The target is 2-phospho-L-lactate guanylyltransferase from Methanoculleus marisnigri: MYFHALIPFKPVNPKTRLSCILNQEEREAFARAMLEDVIAAVQKSGCSATLLCTHSFKHENALVAVRTEPLNDAINWALGQFHCPALIIMGDIPLVTAGDIQRLIRTEKDMSIVPGRGGGTNIIFLKKPRCFRADYYGASFLDHMRIAEECGFSVEVIDSFRMSTDIDEKEDLVEILIHGKGRRSREYLENSGFSIALDEKGRVGVQRDPHEEAL

The starting design is a 79-residue minibinder: MPGLTPGEREREEQRALKEYLDSYQSLMLGILRNMGVPDDAEFPRTVRRKVAEAKAGRVTPETAKALERELVAGYFALQ

Here is the predicted structure of the unmutated complex.
Amino acid sequence: MYFHALIPFKPVNPKTRLSCILNQEEREAFARAMLEDVIAAVQKSGCSATLLCTHSFKHENALVAVRTEPLNDAINWALGQFHCPALIIMGDIPLVTAGDIQRLIRTEKDMSIVPGRGGGTNIIFLKKPRCFRADYYGASFLDHMRIAEECGFSVEVIDSFRMSTDIDEKEDLVEILIHGKGRRSREYLENSGFSIALDEKGRVGVQRDPHEEAL
Amino acid sequence: MPGLTPGEREREEQRALKEYLDSYQSLMLGILRNMGVPDDAEFPRTVRRKVAEAKAGRVTPETAKALERELVAGYFALQ
Repeated sequence: MYFHALIPFKPVNPKTRLSCILNQEEREAFARAMLEDVIAAVQKSGCSATLLCTHSFKHENALVAVRTEPLNDAINWALGQFHCPALIIMGDIPLVTAGDIQRLIRTEKDMSIVPGRGGGTNIIFLKKPRCFRADYYGASFLDHMRIAEECGFSVEVIDSFRMSTDIDEKEDLVEILIHGKGRRSREYLENSGFSIALDEKGRVGVQRDPHEEAL
Repeated sequence: MPGLTPGEREREEQRALKEYLDSYQSLMLGILRNMGVPDDAEFPRTVRRKVAEAKAGRVTPETAKALERELVAGYFALQ
């Protein structure tokens, strides 16, 4: 199957919910590390990646489209370019694998979709991208299911831990430290002094070495 | 595809690869326009010419990927 991948990416001041534990420069580097993990999975699945960036950005191995309009408009502009299938995949799911992507693209339906935590959408695969209008605001998973119904698309919903684990808050970082062996995002966190720790109630979380943070 | 002859499979694959290249061309040209590169500039003309040349013959996954790498390299040279 021959398809294009689209990865929305915010290179400047991303992941502001991580501000409690990462400064802006660190959030930008961490978001880049997660992006590299997603790009690698896409490329290993045999697909070319195009980054839809909100700001100027250069990448050695992916085409970059700089779009200043809102996310929905940028994505829908890109979908209008394709007569072949398209994959829309978020840049903050660093645990995703090439096998996960192969599962999505092998669907017998018109569309496959992966919900994110909190009602979002982590991945959409579209056999007919020009017939679909993406809407990433609010409870986007439910909205995409409704839009697919309105378009007459058959849909396969795919749930998995790796595909559904988007990284947005401090509490999410532990998932990378546990499950992210070999990933750029895990390497970044470890080199930045992050480690697994237990809280006062014995729940598994992360801590950051204050000495390394000062460096 | 159990119901297709080898010749029918070849024609379907050629159609799919050519649609993939057309989609890649549309995306690349759209990116160049957004950067303010005129449609009649050297690189947009090269993109259109290279895709047309590839589509005039037999396209393989390997030749499609080689074309993509060549065009990406040209895009970065504009940077």

The site on the target spans strand residues H4, T50 and L63 to V66, a helix carrying W77 and Q81, and loops around Y2, S48, H59 and H83. The binder meets it with helices 1 and 3. All structures here are computed, and all effects on binding are predicted from them rather than measured.

Each mutant is made from, and compared with, the best design so far, called the reference. Edited positions always belong to the binder.

## Mutant 1

The edits are Y to S at positions 20 and 24, and I to L at position 31. Y20 lies against target Y2, F3 and H4, Y24 against target H4, and I31 against target L63 and A65. If these edits are introduced, the predicted verdict is severe impairment.

L31 keeps the same partners, but both serines lose target H4. Stripping two large side chains from helix 1 probably leaves too little packing.

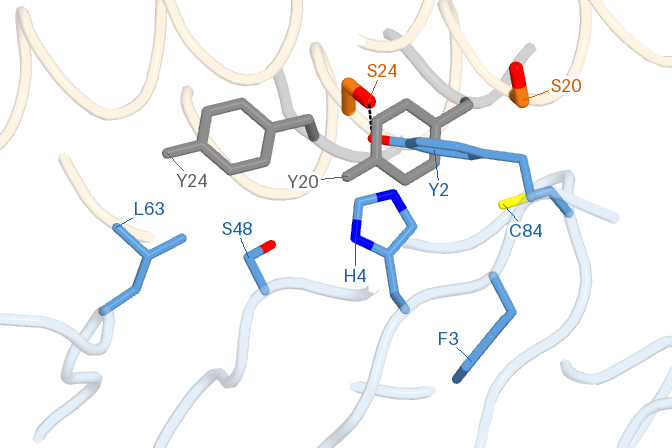
Y to S at positions 20 and 24 near target Y2 and H4, with old side chains gray, new ones orange and target residues blue. Each close-up shows one of several predicted models, with close polar atoms joined by dashes; the text follows the consensus of the predictions, so the two can differ.

## Mutant 2

This mutant has Y to Q at position 24, S to Y at position 26 and E to T at position 68. The old residues contact target H4, Q81 and S48, respectively. In the model, the edits render the binder less sticky.

Q24 retains target H4 and Y26 reaches target H83, but T68 loses the hydrogen bond to target S48. No single edit can be blamed.

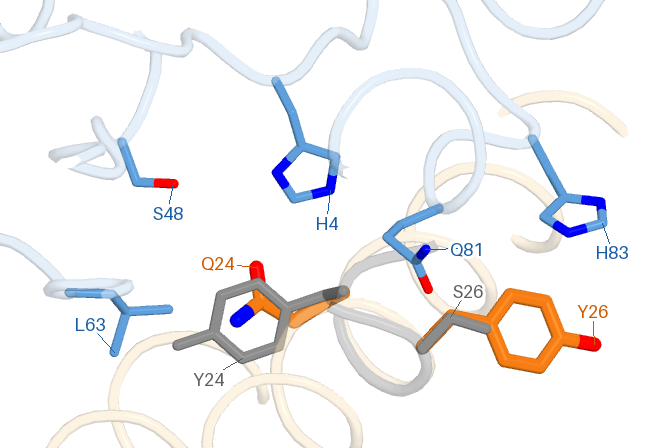
Y to Q at position 24 and S to Y at position 26, near target H4, Q81 and H83.

## Mutant 3

S to Y at position 26 returns, with E to N at position 68 and F to S at position 76. S26 touches target Q81, E68 bonds to target S48, and F76 rests on target H59 and E60. Computed for this trio: essentially unaltered binding.

Y26 again meets target H83, while N68 and S76 hardly reach the target. The bond from E68 seems dispensable here, which casts suspicion on Q24 in the previous mutant.

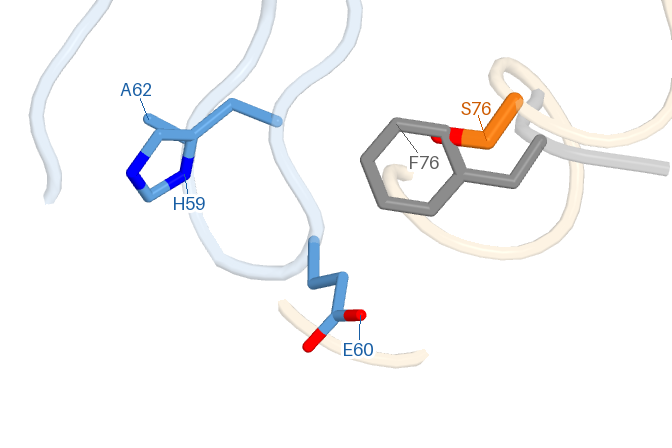
F to S at position 76, beside target H59, E60 and A62.

## Mutant 4

The sole edit is S to Y at position 23. This helix 1 serine sits against target F82 and hydrogen-bonds to the backbone of target H83 and C84. With tyrosine introduced, the prediction is a large loss of binding.

The model cannot place this mutant reliably. A bulky ring probably does not fit where a small hydroxyl approaches the backbone so closely.

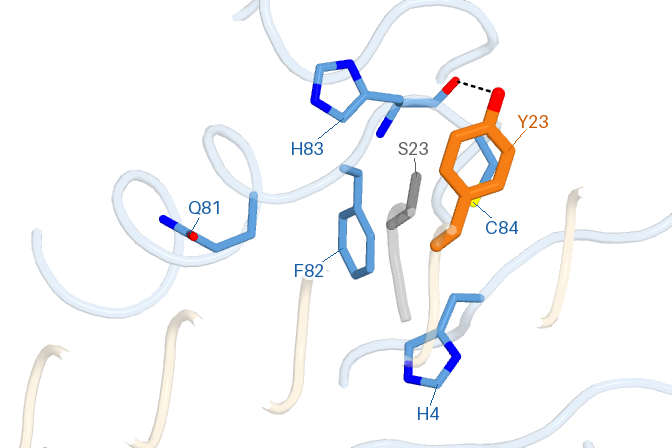
S to Y at position 23, with target F82, H83 and C84.

## Mutant 5

Here A to Q at position 16 joins G to F at position 30. A16 touches target Y2, and G30 only grazes target W77. The pair leaves the modelled binder about as sticky as before.

Q16 keeps target Y2, and F30 covers target A65 and W77. However, binder L27 loses target T50 and W77, so the new packing may merely replace the old.

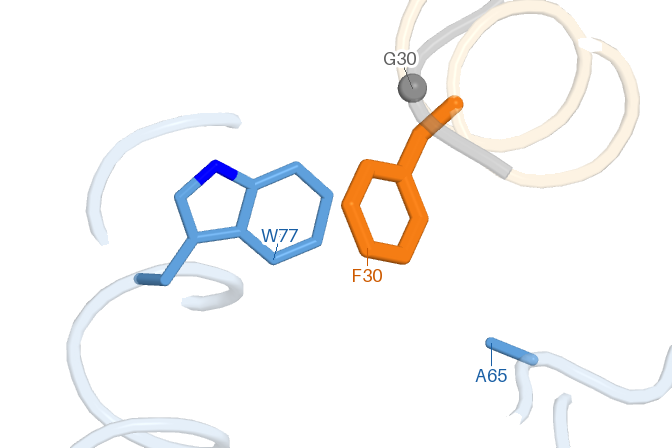
G to F at position 30, beside target A65 and W77.

## Mutant 6

The edits are E to F at position 13, L to F at position 27 and I to R at position 31. E13 hydrogen-bonds to target Y2, L27 nestles among target T50, W77 and F82, and I31 covers target L63 and A65. Computed for this set: weaker binding.

The binder adopts a different pose, with R31 forming salt bridges to target E169 and D172. A charge may be unwelcome on the original hydrophobic patch, though the other edits could also drive the move.

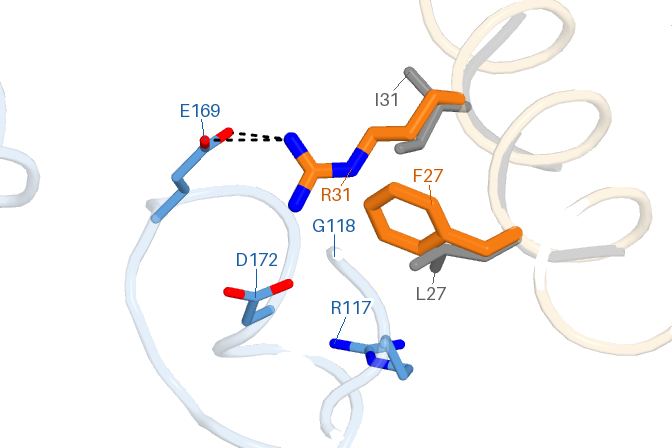
L to F at position 27 and I to R at position 31, with the old binder laid onto the new pose near target R117, G118, E169 and D172.

## Mutant 7

L to W at position 27 comes with I to Q at position 31, replacing the side chains that meet target T50, W77, F82, L63 and A65. If both are introduced, binding is expected to suffer greatly.

No dependable pose emerges, so contacts cannot explain the result. Tryptophan may be too large for this patch, or glutamine too polar.

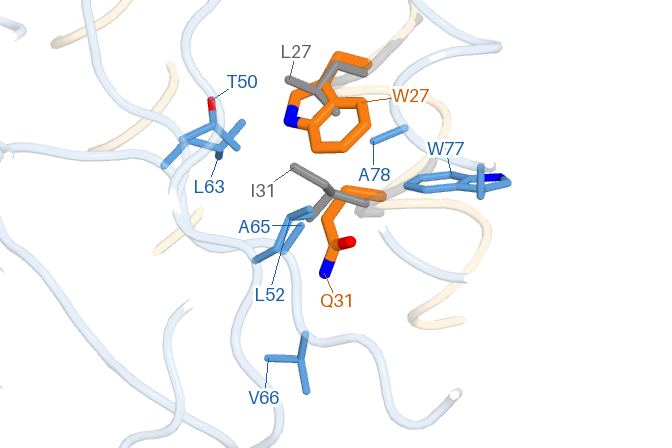
L to W at position 27 and I to Q at position 31, with target T50, L63, A65 and W77.

## Mutant 8

The single edit is K to Y at position 65, in helix 3, where lysine just brushes target G46. In the model, it renders the binder stickier, and this mutant becomes the reference.

Y65 also makes only glancing contact with target G46, while binder S26 gains a hydrogen bond to target Q81. The local contacts do not explain the gain; the ring might subtly alter how the helices settle.

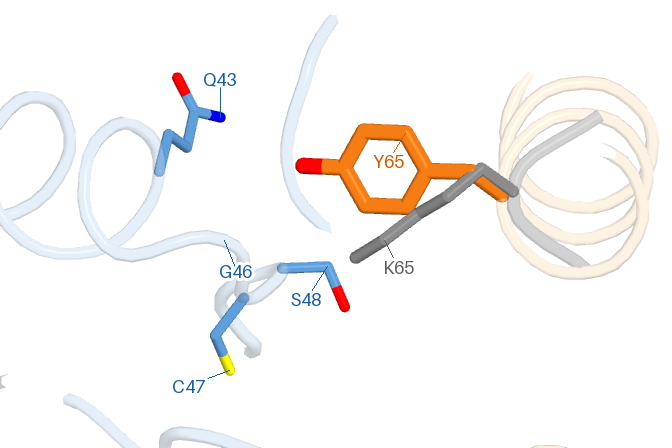
K to Y at position 65, near target Q43, G46 and S48.

## Mutant 9

This mutant carries Y to Q at both positions 24 and 65. In the reference, Y24 lies on target H4 and L63, and Y65 skims target G46. Computed for the two glutamines: weaker binding.

Neither engages the target appreciably, and binder Y20 loses target H4. Removing the helpful Y65 probably contributes, as may the looser packing around target H4.

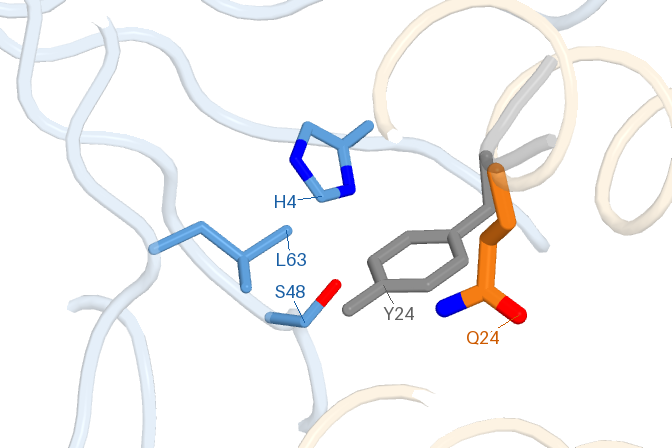
Y to Q at position 24, near target H4, S48 and L63.

## Mutant 10

The edits are Y to H at position 20, Y to W at position 24 and G to M at position 30. Both tyrosines contact target H4, and G30 lies at the edge of target W77. With these introduced, the predicted verdict is much poorer binding.

H20 and W24 still reach target H4, and M30 meets target W77, but binder E13 and A16 lose target Y2. The new side chains may unseat the early part of helix 1.

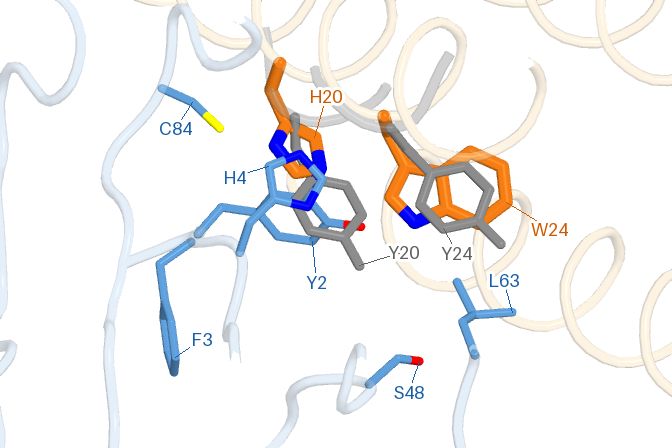
Y to H at position 20 and Y to W at position 24, near target Y2, H4 and C84.

## Mutant 11

Y to T at position 20 accompanies L to I at position 27 and V to G at position 72. Y20 spans target Y2 to H4, L27 touches target T50, L63, W77, Q81 and F82, and V72 grazes target E60 and A62. The edits make the modelled binder far less sticky.

T20 loses target F3 and H4, I27 loses target T50 and W77, and G72 has no stable partner. As with serine, a short polar residue may underfill position 20.

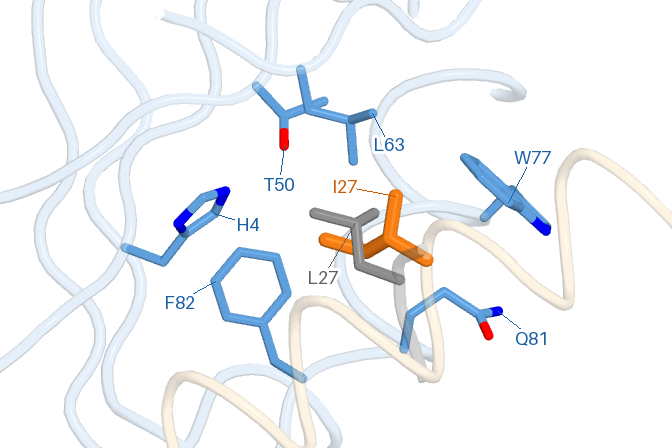
L to I at position 27, among target T50, L63, W77 and F82.

## Mutant 12

The edits are E to A at position 19 and Y to M at position 20. E19 scarcely reaches target H83 and C84, while Y20 covers target Y2 to H4 and bonds to target S48. Computed for this pair: tighter binding. Both edits join Y65 in the reference.

A19 rests on target H83, and M20 on target Y2, F3 and C84. Binder L27 trades target T50 and L63 for H4 and A78. Flexible, nonpolar methionine may fit well enough to outweigh the lost hydrogen bonds, but its effect cannot be separated from alanine's.

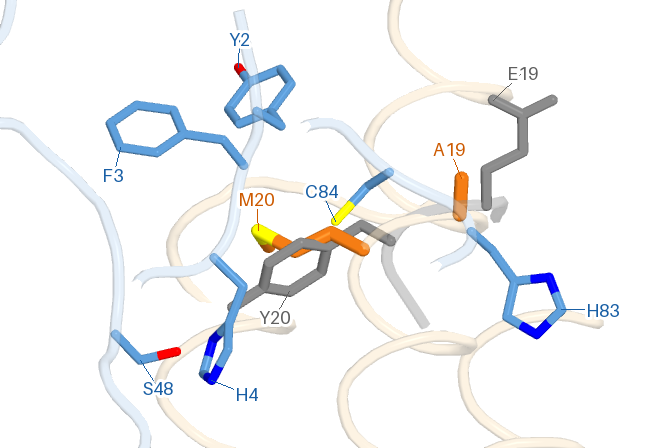
Y to M at position 20 and E to A at position 19, near target Y2, F3, H83 and C84.

## Mutant 13

This mutant combines S to T at position 23, M to L at position 28 and F to Q at position 76. The old residues contact target F82 to C84, L63, and K58 to E60, respectively. If these are introduced, little change in binding is predicted, and the reference stands.

T23 preserves serine's hydrogen bonds, L28 keeps target L63, and Q76 bonds to the backbone of target H59. These look like roughly even exchanges.

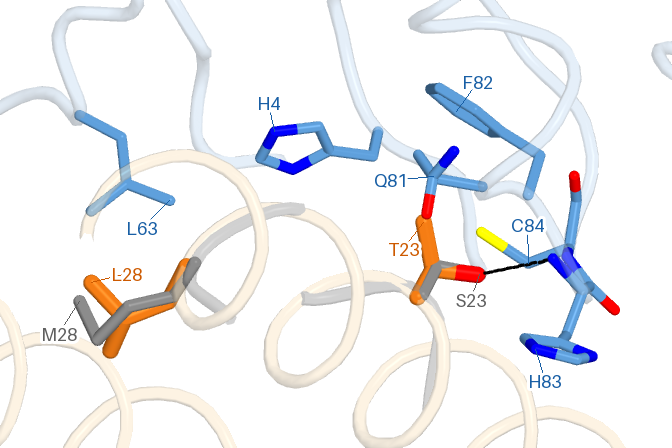
S to T at position 23 and M to L at position 28, near target L63, F82, H83 and C84.

## Mutant 14

A to N at position 19 is paired with M to W at position 20. A19 touches target H83, and M20 touches target Y2, F3 and C84. In the model, the binder becomes less sticky.

W20 hydrogen-bonds to target F3 and H4, and N19 adds target C84, yet binder L27 loses target H4, A78 and Q81. The large ring may win its local bonds at the expense of packing farther along the helix.

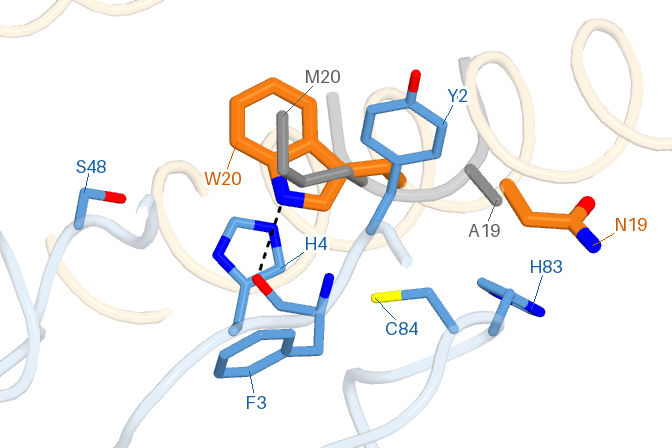
M to W at position 20 and A to N at position 19, near target F3, H4, H83 and C84.

## Mutant 15

The only edit is M to Y at position 28, where methionine leans on target L63. Computed for this edit: much weaker binding.

Y28 still touches target L63, but binder Y24 loses that contact, and binder M20 loses target Y2 and C84. The rigid ring probably crowds its neighbours and shifts helix 1.

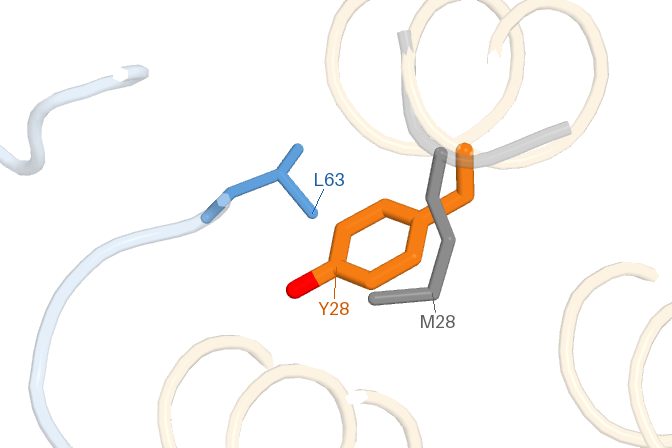
M to Y at position 28, beside target L63.

## Mutant 16

The edits are S to V at position 23, S to L at position 26 and V to M at position 72. S23 bonds to target H83 and C84, S26 touches target Q81, and V72 lies along target N61 to L63. With all three introduced, the expected verdict is severe impairment.

L26 makes little contact, while M72 stays against the target. V23 also packs, but has no hydroxyl for the backbone bonds. Since similarly shaped threonine is tolerated, that loss is a likely cause, though it is not tested alone.

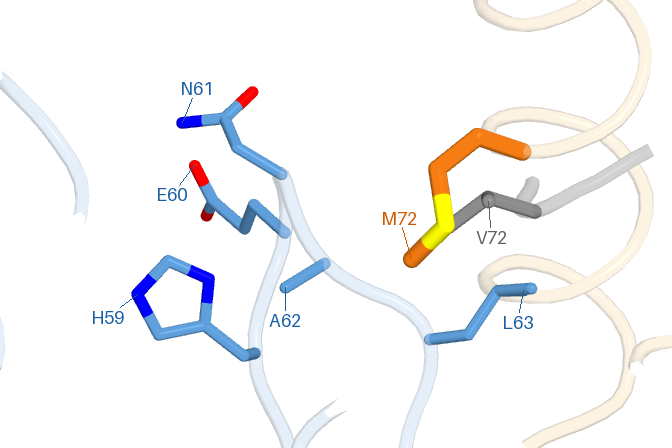
V to M at position 72, near target E60, N61, A62 and L63.

## Mutant 17

Y to V at position 24 replaces the ring lying on target H4 and L63. The edit leaves the modelled binder hardly more or less sticky, and is not kept.

V24 only brushes those residues, so the ring appears unnecessary in this reference. The earlier losses involving position 24 may reflect the particular replacements or their companion edits.

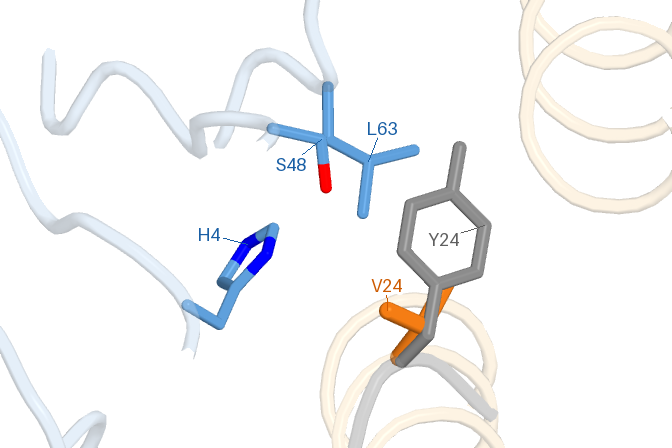
Y to V at position 24, near target H4, S48 and L63.

## Mutant 18

S to T at position 23 and F to Q at position 76 now come with V to L at position 72. The old residues meet target F82 to C84, K58 to E60, and N61 to L63, respectively. Computed for this combination: slightly tighter binding, making it the reference.

T23 keeps the backbone bonds and adds packing against target C84. L72 touches target N61 and L63, and Q76 bonds to the backbone of target H59 and E60. Comparison with mutant 13 suggests that the small gain involves adding L72, retaining M28, or both.

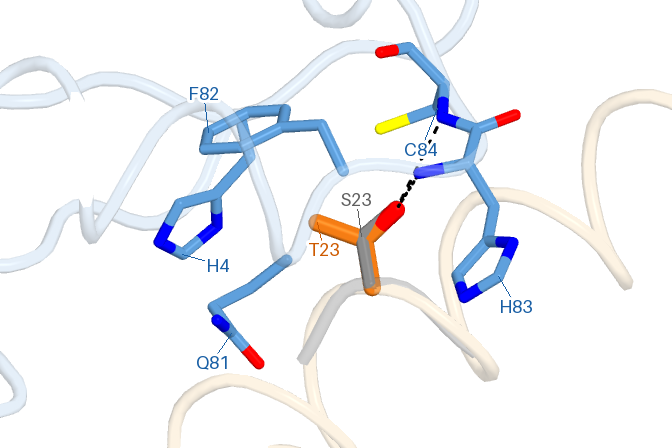
S to T at position 23, beside target F82, H83 and C84.

## What the target wants

Mutant 18 is the best design overall, and is predicted to bind far better than the start. It carries the new residues A19, M20, T23, Y65, L72 and Q76: MPGLTPGEREREEQRALKAMLDTYQSLMLGILRNMGVPDDAEFPRTVRRKVAEAKAGRVTPETAYALERELLAGYQALQ

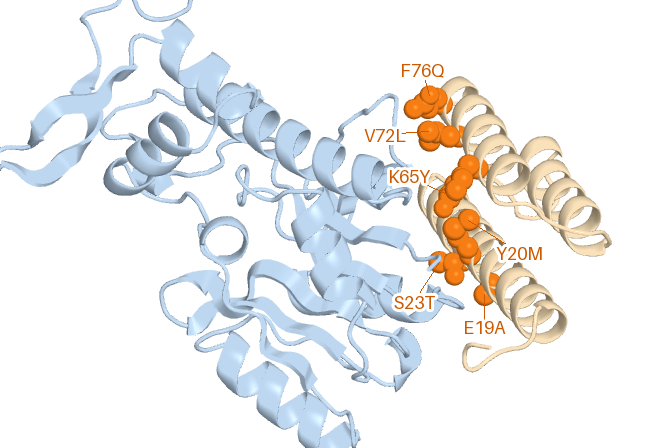
The final complex, with the target pale blue, the binder pale orange and side chains that differ from the start as orange spheres.

The predictions favor an interface carried mainly by helix 1. Position 23 suits a small hydroxyl residue, serine or threonine, that bonds to the backbone of target H83 and C84. Methionine at position 20, against target Y2, does best in the company of alanine at 19. Aliphatic side chains are favored at 27, 28 and 31, around the hydrophobic surface of target L63, A65 and F82, while position 24 accepts tyrosine or valine.

On helix 3, the predictions favor tyrosine at 65, which bonds to the backbone of target G46 in the final model. Leucine suits position 72, and position 76 tolerates both aromatic and polar residues.

They most clearly disfavor tyrosine at 23 or 28. Combined edits also argue against valine at 23, small polar residues, histidine or tryptophan at 20, aromatic rings at 27, and polar or charged residues at 31.